The target is the ribosomal silencing factor RsfS from Bacteroidota.

Target sequence: MVKTVKDPLVSKLTKALKSKKAQNILVLDMRETGQNVCDFFIICHGTSGVQAQGIAENSIRELRKEEGFKPIQVEGLANAEWILVDYGNVVAHIFREDMREFFRLEDLWADAKITTV

Starting binder: MSEEELEEALKAIREAEEKVRKAIKDGEPKVTVEEALRVARKLPEGEYREIIEGQIALLREPITIPPLRIMPILLVIMEAFVKKELRRLRAQ

The two are predicted to dock like this:
Amino acid sequence: MVKTVKDPLVSKLTKALKSKKAQNILVLDMRETGQNVCDFFIICHGTSGVQAQGIAENSIRELRKEEGFKPIQVEGLANAEWILVDYGNVVAHIFREDMREFFRLEDLWADAKITTV
Amino acid sequence: MSEEELEEALKAIREAEEKVRKAIKDGEPKVTVEEALRVARKLPEGEYREIIEGQIALLREPITIPPLRIMPILLVIMEAFVKKELRRLRAQ
Repeated sequence: MVKTVKDPLVSKLTKALKSKKAQNILVLDMRETGQNVCDFFIICHGTSGVQAQGIAENSIRELRKEEGFKPIQVEGLANAEWILVDYGNVVAHIFREDMREFFRLEDLWADAKITTV
Repeated sequence: MSEEELEEALKAIREAEEKVRKAIKDGEPKVTVEEALRVARKLPEGEYREIIEGQIALLREPITIPPLRIMPILLVIMEAFVKKELRRLRAQ
């Protein structure tokens, strides 16, 4: 286990995901991976597309209402296979479980530090 | 895929990343969904490429592409995949 992530958006987003039963929530610290697009990936899944969609919609709603965080862009919400929620420095990836197992996004960066939530 | 083919894919991905970075800076999109799909087709054939292509296709293709942060995110993912495959081949 790596040290606790201290980014306020990461903390609030993971809390919202967890409250809606998102599974296997990982925080990848992307800052030392040689890219300049974002600081963190958050990766989780729902057991079905309906659950994944509900998780994503709930987290977006909670962050907007409670903290005024609006996503820059949301993609994949309707088919709910791989939902991306881009907040700029933080990008959430909410997969349907079978899609996560095939894609294994978290395995692509050996140099990303991973925190389990 | 061969090491040479993976290096060609990596070059194409990095060229697309540069175009997107300039487009974001200049305020004009210069990588279309169609162009991103052509870059993705340089990935090894298989489910990974199909998932990436599917996600790119979701970005909608009206006549204009709004300034999209998801496009550079997908390109970073493609680059990581190709780099991982290159490391795997070079370790054999």

All structures and changes in binding described here are computed predictions, not measurements.

Q: What do the binder mutations Y48L and I77W do together?

A: The calculation strongly disfavors them, so the starting design remains the parent, the best design so far. The variant cannot be placed reliably on RsfS. Binder I77 normally nestles among target F41, W82, F103, L105 and W109, where tryptophan may be too bulky, though losing the ring beside target F103 and L108 could also matter.

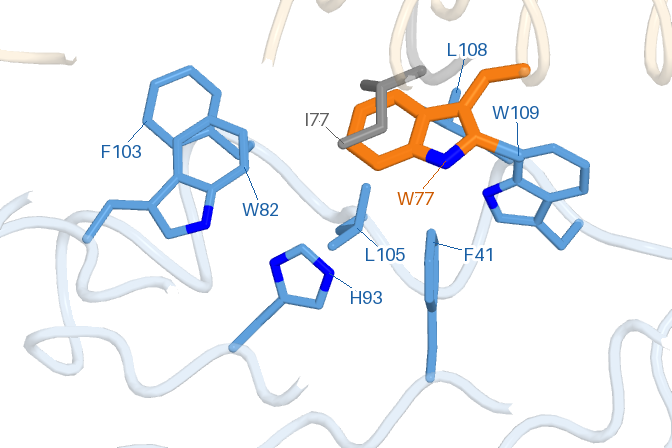
I77W, with the old side chain gray, the new one orange, and target residues including F41, W82 and W109 blue. Here and below, any dashes link polar atoms that lie close in one sampled model; the description keeps to bonds found in a majority of the models.

Q: What about Y48F alone?

A: It is favored and becomes the parent. Both rings lie against target F103 and L108, so removing the polar hydroxyl probably makes a better match for this oily patch.

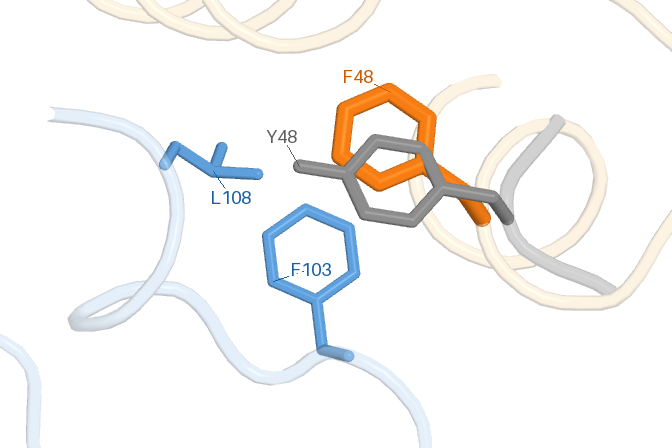
Y48F beside target F103 and L108.

Q: How do E47D and I51V fare?

A: The calculation is indifferent, and the parent stays. Each side chain loses a carbon, yet aspartate still reaches target F102, and valine still meets target W82, M99, F102 and F103.

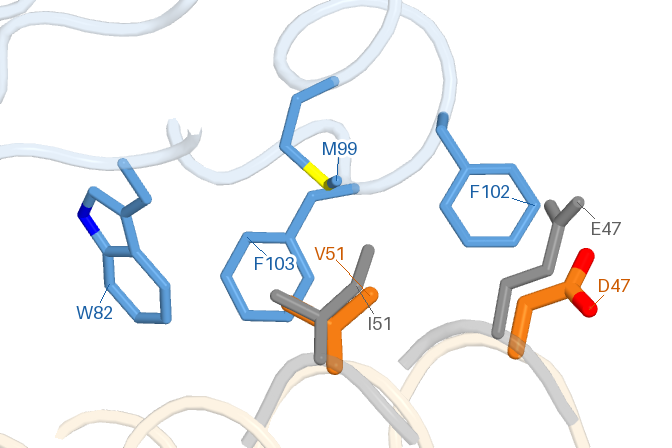
I51V and E47D with target W82, M99, F102 and F103.

Q: What if F48Y is paired with Q55L?

A: The pair is heavily disfavored. Leucine touches target W82 and F103 but cannot make glutamine's hydrogen bond to the W82 backbone. The restored tyrosine has no lasting contact, and binder I51, I52 and I77 each lose an aromatic partner, suggesting a wider shift.

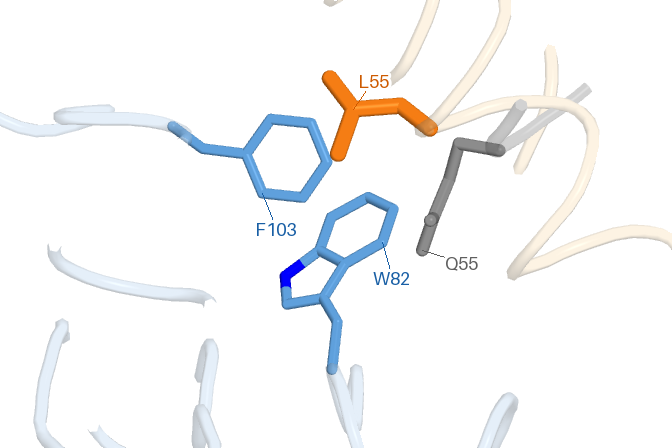
Q55L near target W82 and F103, with the old binder overlaid on the new pose.

Q: Where do L59W and P72L lead?

A: The calculation favors them, and both carry forward. Tryptophan hydrogen-bonds to target E75, which leucine only touched. Binder L72 keeps proline's contact with target V37 and may suit the helix better. Elsewhere, binder R21 gains hydrogen bonds to the backbone of target Q35 and N36, while binder I70 loses its backbone bond to target Q73. Neither mutation can be credited alone.

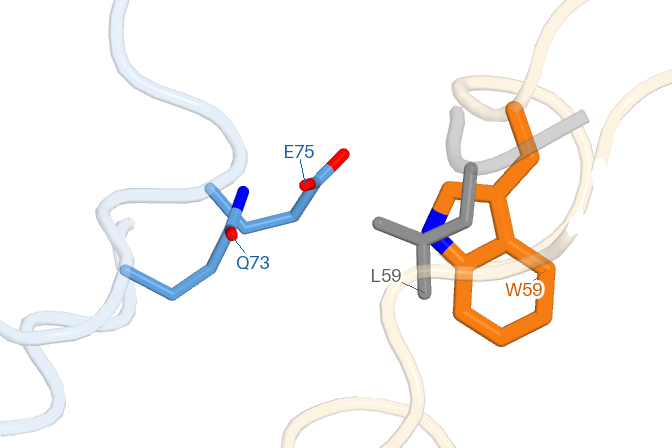
L59W beside target Q73 and E75.

Q: What happens with E47W and F48V?

A: It is a draw, and neither is kept. Tryptophan extends from target F102 to F103, but valine leaves target L108 and only grazes F103. Binder I51 also loses much of its packing, so gains and losses may cancel.

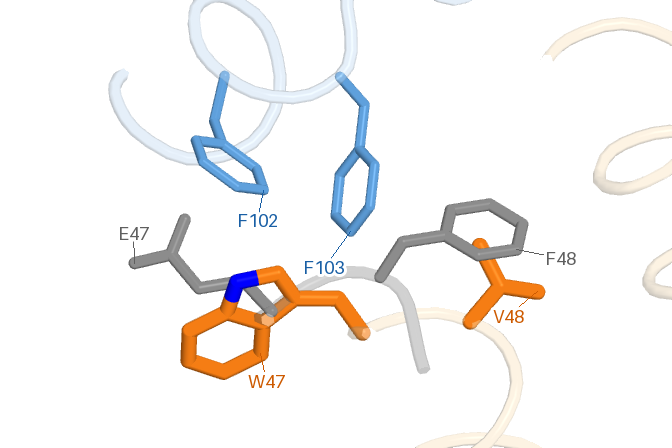
E47W and F48V near target F102 and F103, with the old binder overlaid on the new pose.

Q: How does the charge reversal R21E compare?

A: It ranks level with the parent, which stays. Glutamate gives up the hydrogen bonds to the backbone of target Q35 and N36, suggesting that they add little to predicted binding.

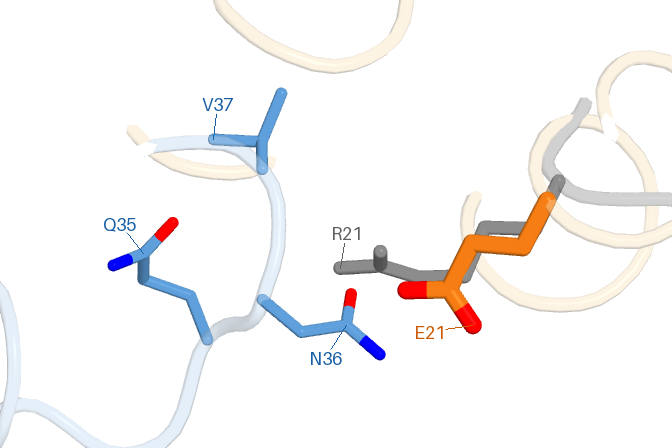
R21E with target Q35, N36 and V37.

Q: And I52R?

A: This mutation is strongly disfavored. Isoleucine rests against target W82 and F103, whereas arginine finds no stable partner, and binder E47, F48 and I51 lose contacts too. A long, charged side chain probably fits poorly in this hydrophobic spot.

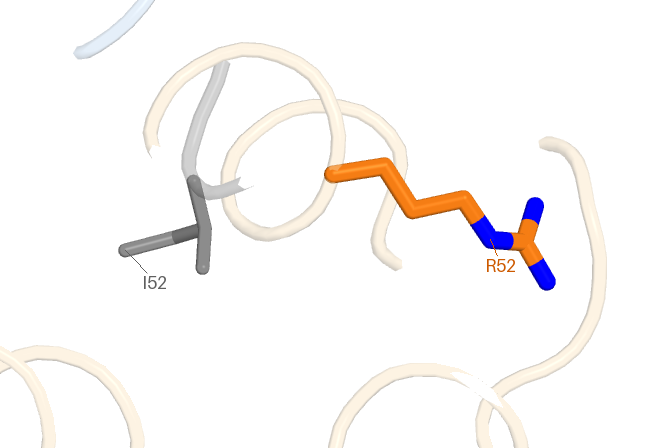
I52R, with the old binder overlaid on the new pose and no target residue near enough to draw.

Q: What comes of E47Y with I77Y?

A: The calculation disfavors them by a wide margin. Binder Y47 still meets target F102, while binder Y77 keeps its pocket neighbors and adds a hydrogen bond to target H93. These contacts do not explain the drop, though crowding by the larger ring at 77 is plausible.

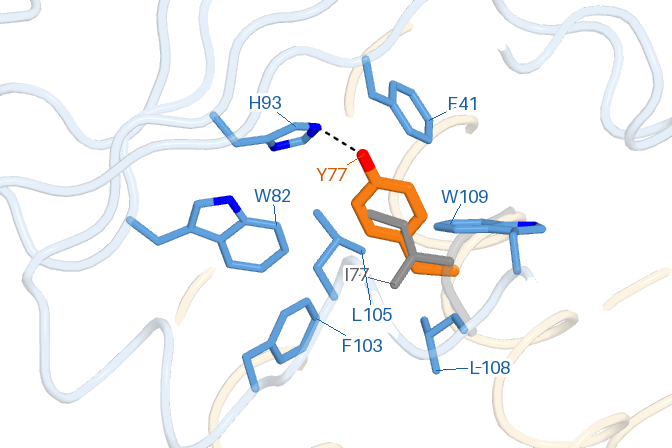
I77Y among target residues including F41, W82, H93 and F103.

Q: How does a round with I70L and L74F turn out?

A: It is disfavored. Binder position 70 trades target Q73 for L84, and the new phenylalanine touches target L84 as well as W82. Binder R69 loses packing against target I72 and D86, so the altered shapes may unsettle their neighbors.

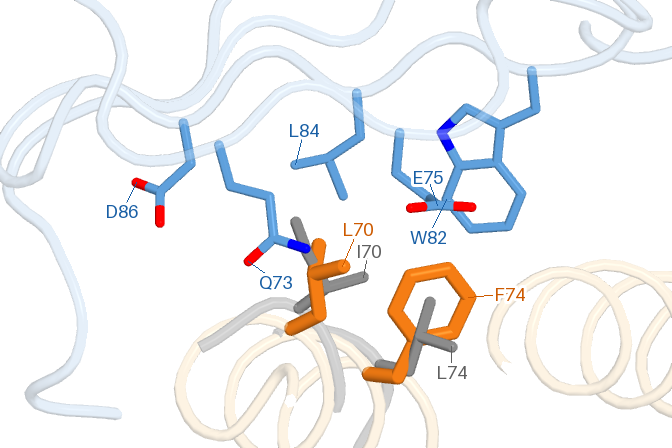
I70L and L74F with target Q73, E75, W82, L84 and D86.

Q: What about R69N and I77L?

A: The calculation has no clear preference, so the parent stands. Asparagine forfeits arginine's salt bridge to target D86 and its hydrogen bonds to the backbone of target V37 and G88. Leucine fills isoleucine's pocket and also reaches target L108. Either both changes are mild, or one offsets the other.

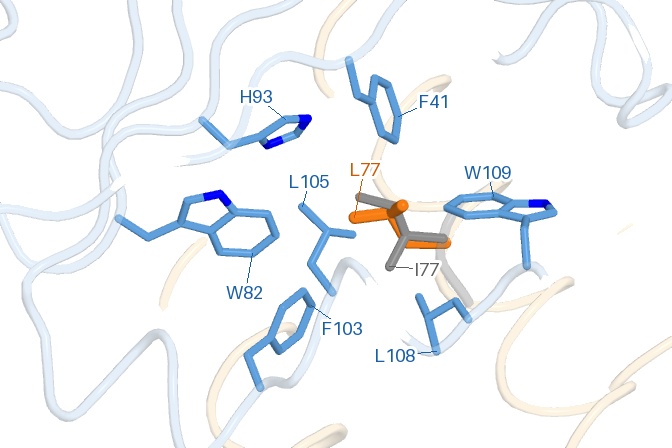
I77L among target residues including F41, W82 and L108.

Q: What does R21E do alongside F81Y?

A: The result is a tie, and neither is adopted. Glutamate loses touch with target Q35 and N36. Tyrosine preserves the ring's contact with target L108, apparently with room for its hydroxyl.

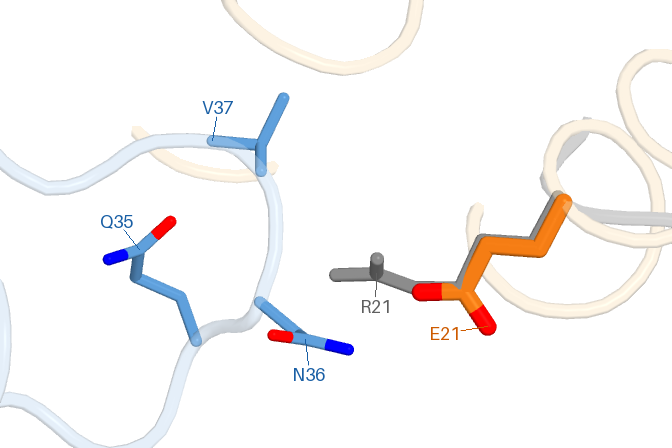
R21E near target Q35, N36 and V37.

Q: How do W59K and P67K compare with the parent?

A: They are favored, and this variant takes over as parent. Binder K59 replaces tryptophan's hydrogen bond with a salt bridge to target E75. Binder K67 only brushes target Q73 and E75, while binder P66 now meets target I72 and Q73. Positive charge near the glutamate plausibly helps, but the lysines' contributions cannot be separated.

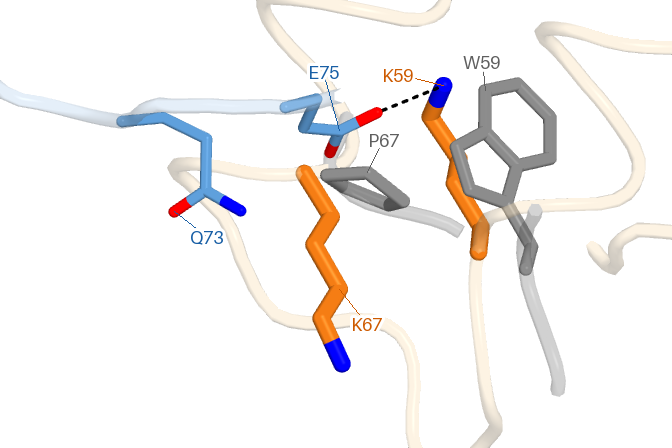
P67K and W59K beside target Q73 and E75.

Q: What follows from E47V and R69W?

A: The calculation sharply disfavors the pair, and no trustworthy arrangement of the complex emerges. Tryptophan cannot reproduce arginine's salt bridge to target D86, but neither could asparagine in an earlier, neutral round. Its bulk, or valine beside target F102, may therefore be responsible.

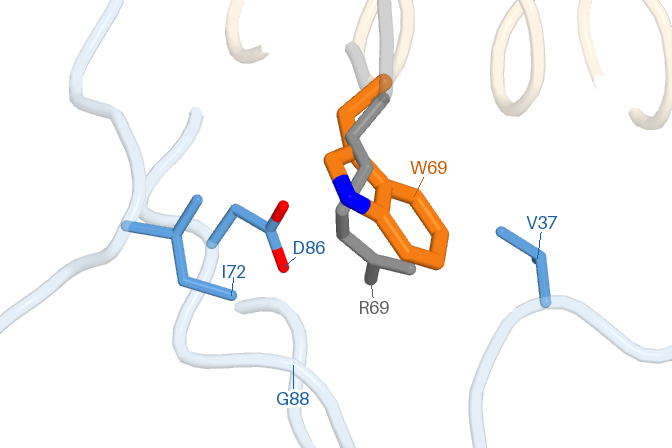
R69W overlaid on the earlier design's pose, with target V37, I72, D86 and G88.

Q: What if I77L comes with I70N?

A: That combination is disfavored. Leucine again fills its pocket, but asparagine keeps only target E75, losing Q73 and L84, and binder K59 loses its salt bridge. Since I77L appeared in a neutral pair, the polar residue at 70 is the likelier cause.

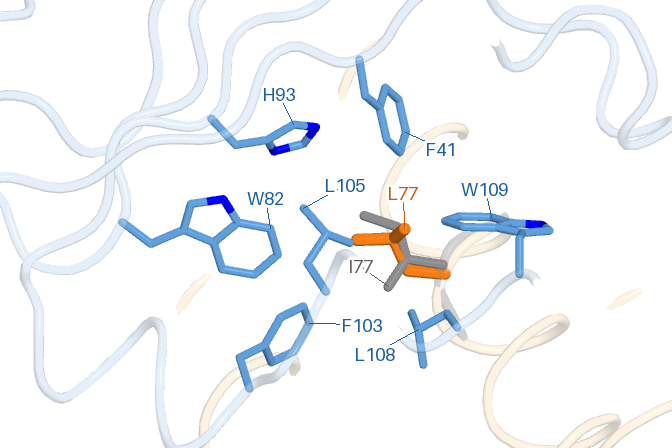
I77L surrounded by target residues including W82, F103 and W109.

Q: How does L74M fare by itself?

A: It is strongly disfavored. Methionine still touches target W82, but binder Q55 loses its packing against target W82 and L84, and binder F48 leaves target L108. Leucine's branched shape may brace the interface in a way that a flexible chain cannot.

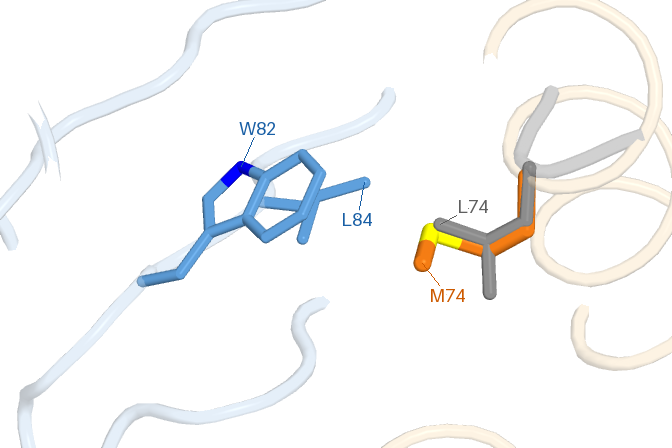
L74M beside target W82 and L84.

Q: What is the effect of R21Y and I51F?

A: The calculation weighs heavily against them. Tyrosine touches target N36 without arginine's hydrogen bonds, and phenylalanine adds target E81 to isoleucine's contacts. Binder F48, I52 and Q55 all lose contacts, suggesting that the ring at 51 pushes its helix out of place.

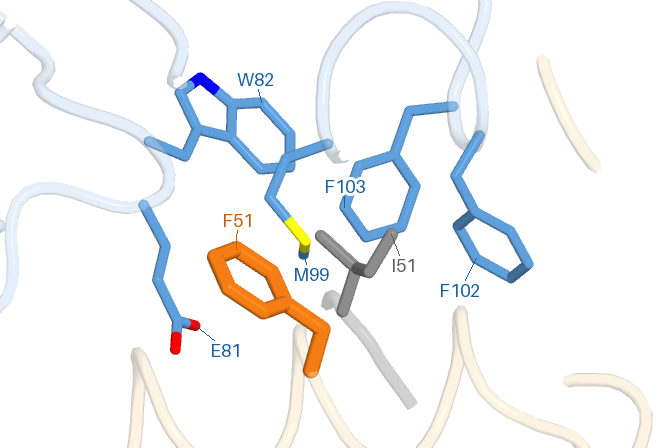
I51F with target E81, W82, M99, F102 and F103.

Q: And E47D with F81I?

A: This round is also strongly disfavored. The new residues still touch target F102 and L108, respectively, but binder F48 loses target L108 and binder I51 loses target W82. E47D was tolerated in another pair, which points tentatively to the missing ring at 81.

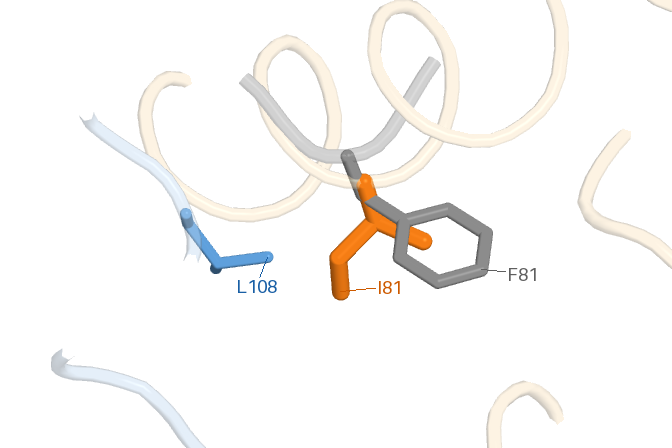
F81I beside target L108.

Q: What do K59S and I73Y change?

A: The calculation rates them about even with the parent, which is retained. Serine surrenders the salt bridge to target E75. Tyrosine leaves target F41 but hydrogen-bonds to target D86 and the G88 backbone, possibly compensating.

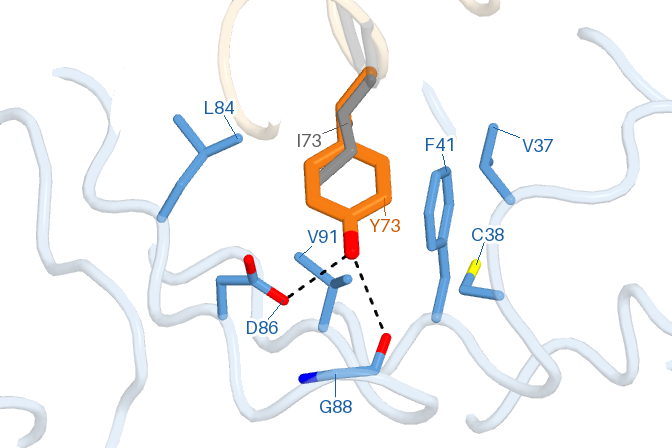
I73Y with target residues including V37, D86, G88 and V91.

The best design overall carries Y48F, L59K, P67K and P72L, and the calculation strongly favors it over the start.

Final binder: MSEEELEEALKAIREAEEKVRKAIKDGEPKVTVEEALRVARKLPEGEFREIIEGQIALKREPITIPKLRIMLILLVIMEAFVKKELRRLRAQ

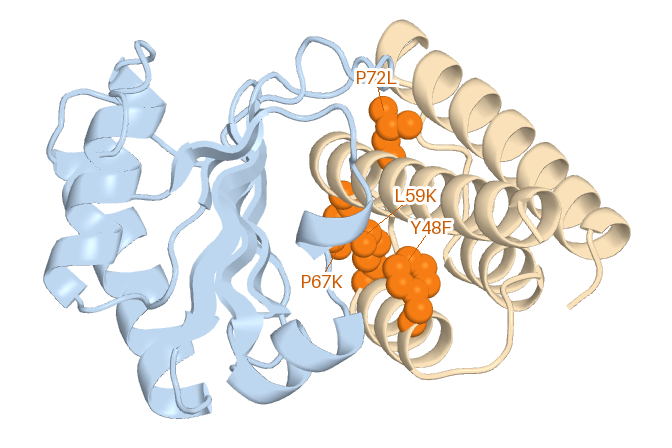
The final complex, with the target pale blue, the binder pale orange and side chains that differ from the start as orange spheres.

The predictions favor a closely fitted hydrophobic face against target W82, F103, L108 and their neighbors. On the binder, that means phenylalanine at 48, isoleucine at 52 and 70, leucine at 74, a compact branched residue at 51 and 77, and an aromatic ring at 81.

Around that core, the favored design keeps binder Q55 against target W82, L72 against target V37 and R69 against target D86, with lysines at 59 and 67 near target E75. Binder positions 21 and 47 appear more forgiving.

The calculation argues against charge at 52 and methionine at 74. Less certainly, because the mutations came in pairs, it also discourages large rings at 51, 69 and 77, leucine at 55, a polar residue at 70 and isoleucine at 81.